Side-chain swaps in a nanobody against dUTPase

The surface this nanobody covered on deoxyuridine 5'-triphosphate nucleotidohydrolase (dUTPase) was a largely hydrophobic patch of strands, with exposed backbone along one side and charged residues at its margins. Every structure and outcome here was computed rather than measured, so even the plausible effects are only predictions.

Target: MSSALSAGYDLSSAVETKVPARGKALVATDLSIAIPEGTYVHIAPHSEITLKHSIDVGAGVIDADYRGPIGVILFNHSNADFEVKVGDRIAQLIIERIVALEVEEVADLDSTARGEGGFGSTGV

Starting nanobody: QVQLQESGGGLVQAGGSLRLSCAASGSNFSDYALGWYRQAPGKEREFVATIFSTGLEVYADSVKGRFTISRDNAKNTVYLQMNSLKPEDTAVYYCAVLSRSYGPSSDDVDYWGQGTQVTVSS

Here is the predicted structure of the unmutated complex.
Amino acid sequence: MSSALSAGYDLSSAVETKVPARGKALVATDLSIAIPEGTYVHIAPHSEITLKHSIDVGAGVIDADYRGPIGVILFNHSNADFEVKVGDRIAQLIIERIVALEVEEVADLDSTARGEGGFGSTGV
Amino acid sequence: QVQLQESGGGLVQAGGSLRLSCAASGSNFSDYALGWYRQAPGKEREFVATIFSTGLEVYADSVKGRFTISRDNAKNTVYLQMNSLKPEDTAVYYCAVLSRSYGPSSDDVDYWGQGTQVTVSS
């Protein structure tokens, strides 16, 4: 079975806090997880806050054997402080069984010498 | 439409255990995220645990290590094993279905059960 993404789960803030203009904050969720074998989890932006408020989420892949609390790093790309209220949806937890990878075939080789301007396979 | 029936609540002494069950009717049980929420007197309903169709479990930190959510897709049933119970766990416990992935907010629940009372005496 192959699927790029199977589910998303909204993560909500457990705290009232703010993300400073042009700054960042770690926002607690008061949630813990247990990840089953054969799956991977990562934290992704919640689309509404990204579009409306210039907020980005610190990316993170969570290992399959992780058991512990979840916090979300929010980055504020705007010039105004962003207020986070308890219960605000700040990110989503993405559960995947299979990650579809786009494989870029870089061919040829001895060409890395062309400078890697056109070629980064050995750095990949 | 999904109907949910909880069972297994009751009175238990602090430190004891209970197992709640929730039988679901309707199609597509194996596709749903299922959860437990609780409401103590005078308080808002709060998240306890969710189990996804993938098997991922999410817990409130207040119950981590003491409660275990599980599901049996053949029986259309979700369970909450509650160990090391404390008086603070006293509440009406509600089974819940999220028809798609949602967060812990009670506003994200598509269907609620009727609730089962758990009382933990000291």

Numbering runs sequentially along each chain, without an antibody scheme. At the start, binder E57, Y59 and D61 formed backbone hydrogen bonds with target A34, S32 and D30, respectively. Binder F52, T54, L56 and V58, all in CDR2, covered a patch that included target Y9, L31, I33 and I95, while CDR3 reached target Y9 and R89. Each candidate was made from the best design so far, called the reference, and compared with it. All swaps were in the binder.

1. G103→Y put an aromatic ring on a CDR3 glycine that only grazed target Y9 and D10. The result was a predicted loss, and the starting design remained the reference. The candidate could not be placed reliably on the target, so its contacts were unknown. The ring may have lacked room, or the loop may have needed glycine's backbone freedom.

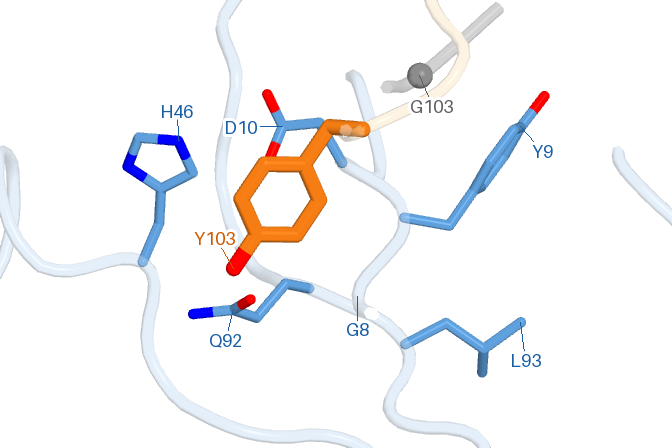
G103→Y overlaid on the reference pose near target G8, Y9 and D10, with the old residue gray, the new one orange and the target's residues blue. Each close-up shows one of several predicted models, with close polar atoms joined by dashes; the text counts only contacts that most of the models share.

2. D108→E lengthened the CDR3 acid that formed a salt bridge with target R89. It gave a predicted loss and was dropped. No dependable binding arrangement emerged, which suggested that negative charge alone was insufficient and side-chain length also mattered.

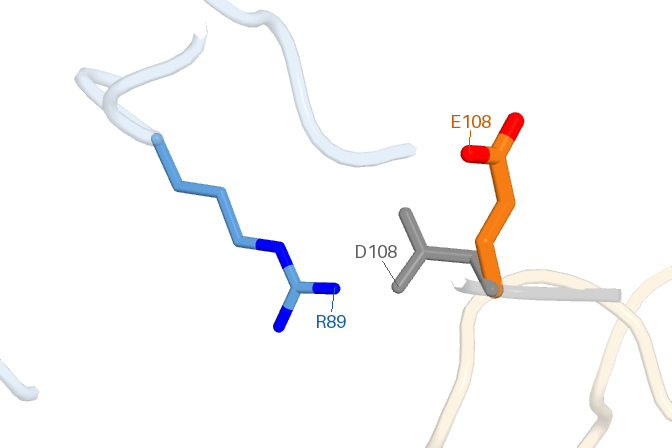
D108→E superimposed on the reference pose beside target R89.

3. G103→W placed the largest side chain where glycine had brushed target Y9 and D10. A predicted loss followed, leaving the reference unchanged. The modelled complex was too uncertain to interpret, though crowding or an altered loop shape would fit both this swap and the tyrosine.

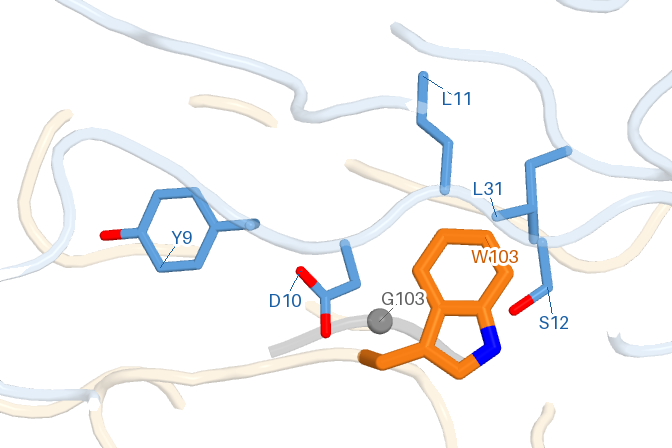
G103→W with target Y9, D10, L11, S12 and L31.

4. L56→F exchanged a CDR2 leucine nestled against target I35, P36, V41 and I95 for an aromatic residue. This was a predicted loss, so leucine stayed. The new contacts could not be established. Both residues are hydrophobic, but a larger, rigid ring probably matched this surface less well.

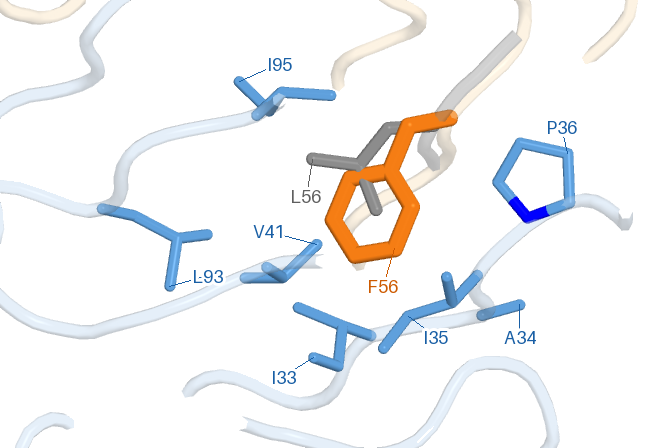
L56→F laid onto the reference pose among target I33, I35, P36, V41 and I95.

5. G55→A added a methyl group to a CDR2 glycine in faint contact with target P36. The prediction was essentially unchanged, and the reference kept its glycine. Alanine did rest against P36, but that small contact apparently offered no net benefit.

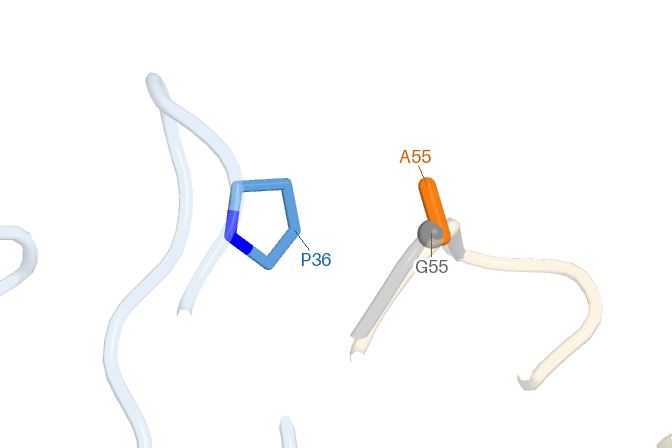
G55→A next to target P36.

6. D108→H replaced the salt-bridge partner of target R89 with a mostly neutral ring. The candidate was set aside as a predicted loss. Its placement was uncertain, but giving up the charge that complemented arginine was a plausible cost.

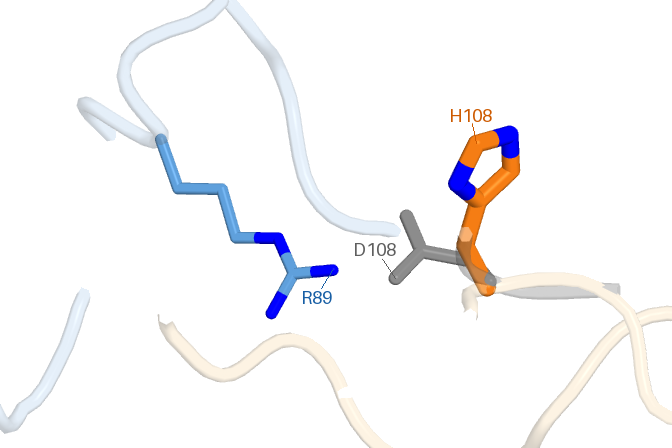
D108→H overlaid on the reference pose near target R89.

7. D108→Y traded the same aspartate, paired with target R89, for a bulky phenol. It too came out as a predicted loss and was discarded. There was no trustworthy complex to inspect. Together with glutamate and histidine, it pointed to a preference for a short acid here.

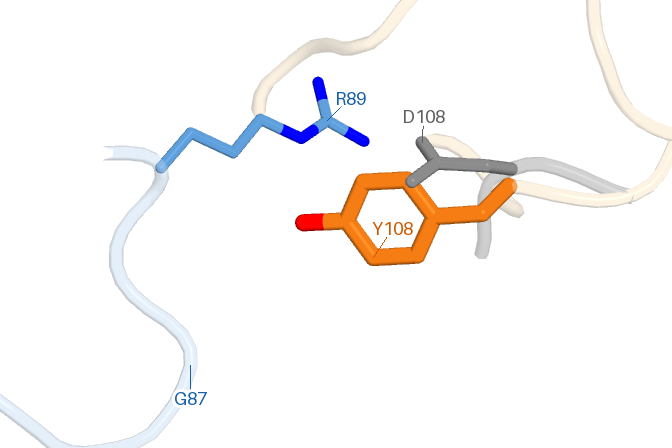
D108→Y on the reference pose with target G87 and R89.

8. E57→D shortened a CDR2 residue that lay against target A34 and shared a backbone hydrogen bond with it. Glutamate was retained, because the swap brought a predicted loss. The candidate's position was unresolved. Aspartate generally favors strand geometry less than glutamate does, so it may have unsettled the backbone pairing.

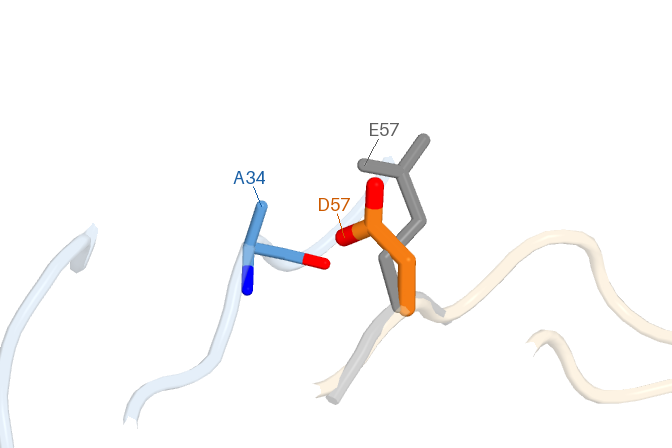
E57→D superimposed on the reference pose beside target A34.

9. T50→N introduced an amide in CDR2 where threonine scarcely reached target Y9. This produced a predicted gain, and the candidate became the reference. N50 both packed against Y9 and hydrogen-bonded to it, while binder L56 lost its contact with target V41. The amide's longer reach probably let it engage the tyrosine well enough to outweigh that cost.

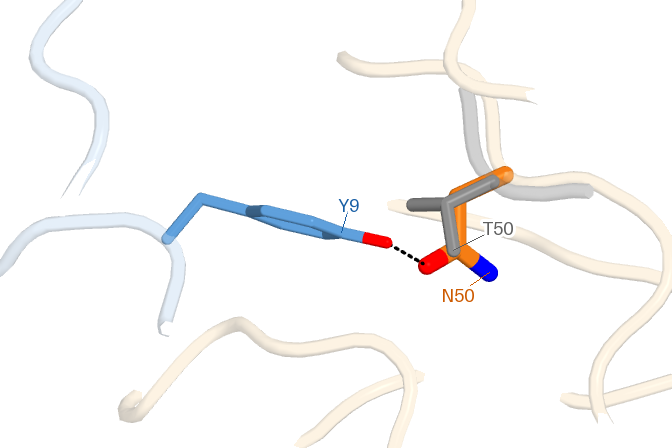
T50→N beside target Y9.

10. D108→Y was made on the N50 reference, in which the aspartate sat near the like-charged target D10. The predicted loss was large, and aspartate stayed. No reliable complex was available to explain it. Any relief from repulsion was apparently outweighed by losing the short acid or accommodating the ring.

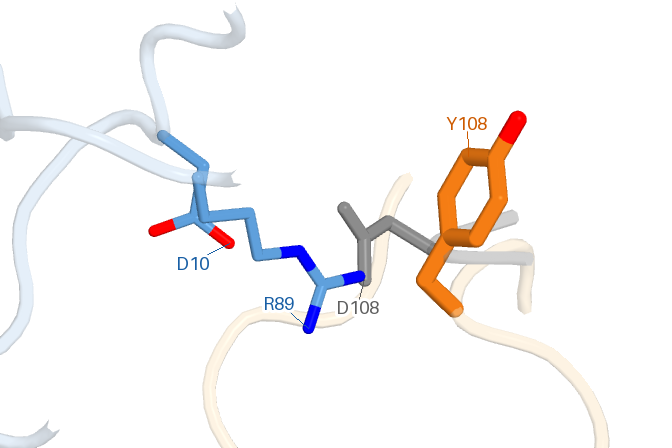
D108→Y laid onto the N50 reference pose with target D10 and R89.

11. F52→R put a positive charge in place of a CDR2 ring that leaned on target Y9 and I95. A large predicted loss ruled it out. Its contacts could not be assigned, but arginine would likely pay heavily for shedding water against this mostly nonpolar surface.

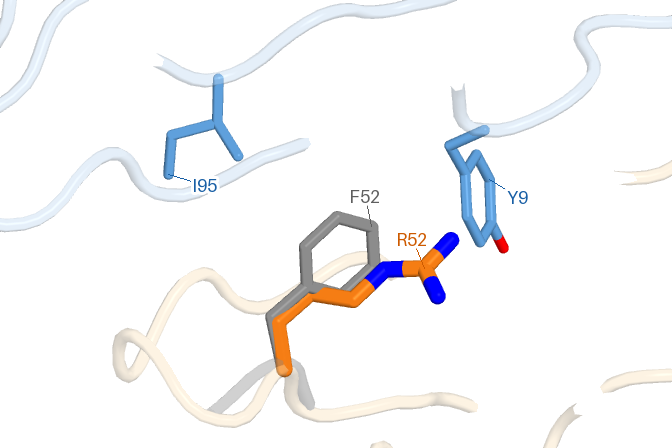
F52→R overlaid on the reference pose near target Y9 and I95.

12. G103→M added a flexible hydrophobic chain to the glycine that skimmed target Y9 and D10. The reference held, as this was a predicted loss. The binding geometry again remained unclear, and the result suggested that the difficulty here extended beyond rigid rings.

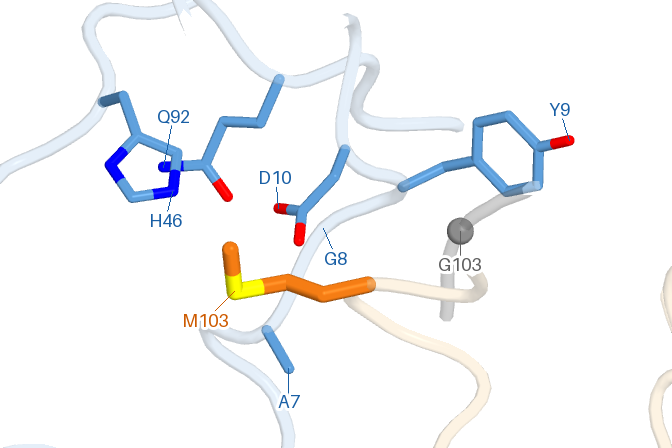
G103→M on the reference pose near target A7, G8, Y9 and D10.

13. V58→I added one carbon to a CDR2 valine touching target Y9, L31 and I33. A predicted gain made this the new reference, with N50 carried along. I58 kept Y9 and L31 but no longer contacted I33, while binder L56 picked up target I33 and regained V41. The benefit may have come from the neighboring side chains settling together more snugly.

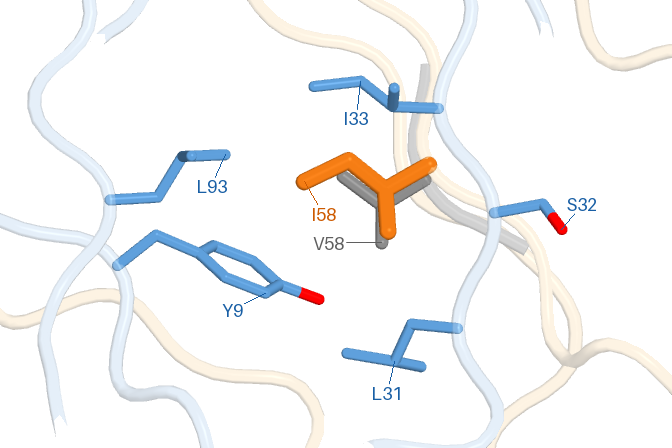
V58→I among target Y9, L31, S32, I33 and L93.

14. F52→L substituted a smaller hydrophobic side chain for the ring against target Y9 and I95. The predicted gain was large, and L52 joined N50 and I58 in the reference. Leucine retained only Y9, while binder I58 recovered target I33. These contacts alone did not explain the size of the gain. Perhaps less bulk let CDR2 seat better while staying nonpolar, unlike with arginine.

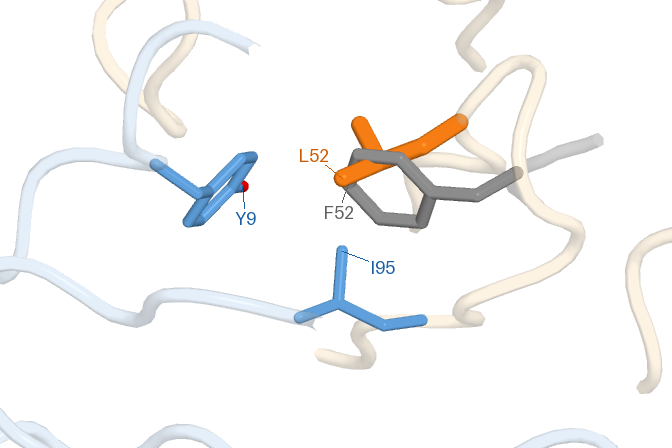
F52→L with target Y9 and I95.

15. G103→R brought a long, positive side chain to the glycine at the fringe of target Y9 and D10. It ended in a predicted loss and was not kept. R103 formed a salt bridge with target D10, and binder D108 was no longer close to that acid. However, R103 also pressed against the positive target R89. Repulsion may have offset the bridge, though losses with every replacement tried suggested a broader need for glycine's size or flexibility.

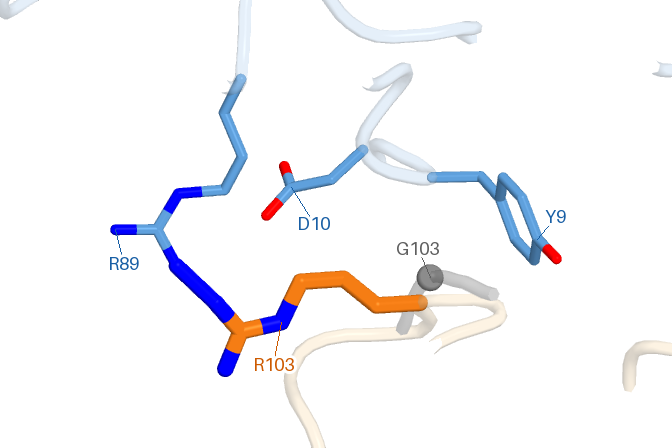
G103→R with target Y9, D10 and R89.

The best design overall was T50→N + V58→I + F52→L, a large predicted gain over the start, with a confidently modelled interface.

Final nanobody: QVQLQESGGGLVQAGGSLRLSCAASGSNFSDYALGWYRQAPGKEREFVANILSTGLEIYADSVKGRFTISRDNAKNTVYLQMNSLKPEDTAVYYCAVLSRSYGPSSDDVDYWGQGTQVTVSS

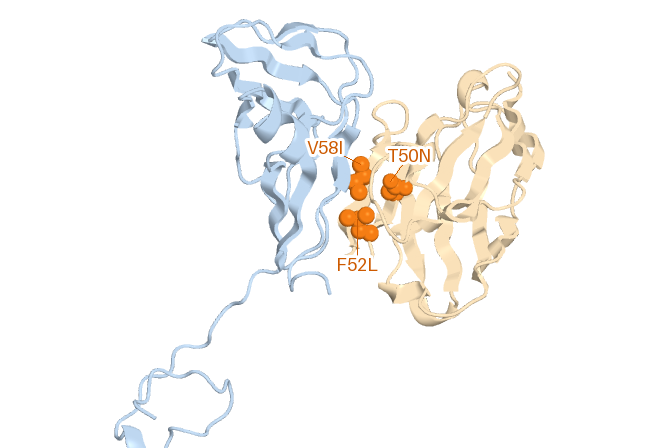
The whole final complex, with the target pale blue, the binder pale orange and the side chains from T50→N + V58→I + F52→L as orange spheres.

For this target, the predictions favored backbone pairing from binder E57, Y59 and D61 to target A34, S32 and D30, alongside closely fitted aliphatic side chains. These were L52 against target Y9, I58 across target Y9, L31 and I33, and L56 among target I33, I35, P36, V41 and I95. Target Y9 was the hub, also forming a hydrogen bond with the amide-bearing binder N50 and contacting binder Y102 and P104. In CDR3, the predictions preferred glycine at 103 and a short acid at 108 facing target R89, even with target D10 nearby.

They disfavored bulky residues at binder 103, a phenyl ring at 56, arginine at 52, aspartate at 57 and every replacement tried at 108. An added contact, even a salt bridge, did not guarantee a predicted gain. The gains all came from modest changes of shape or hydrogen bonding in CDR2, around target Y9.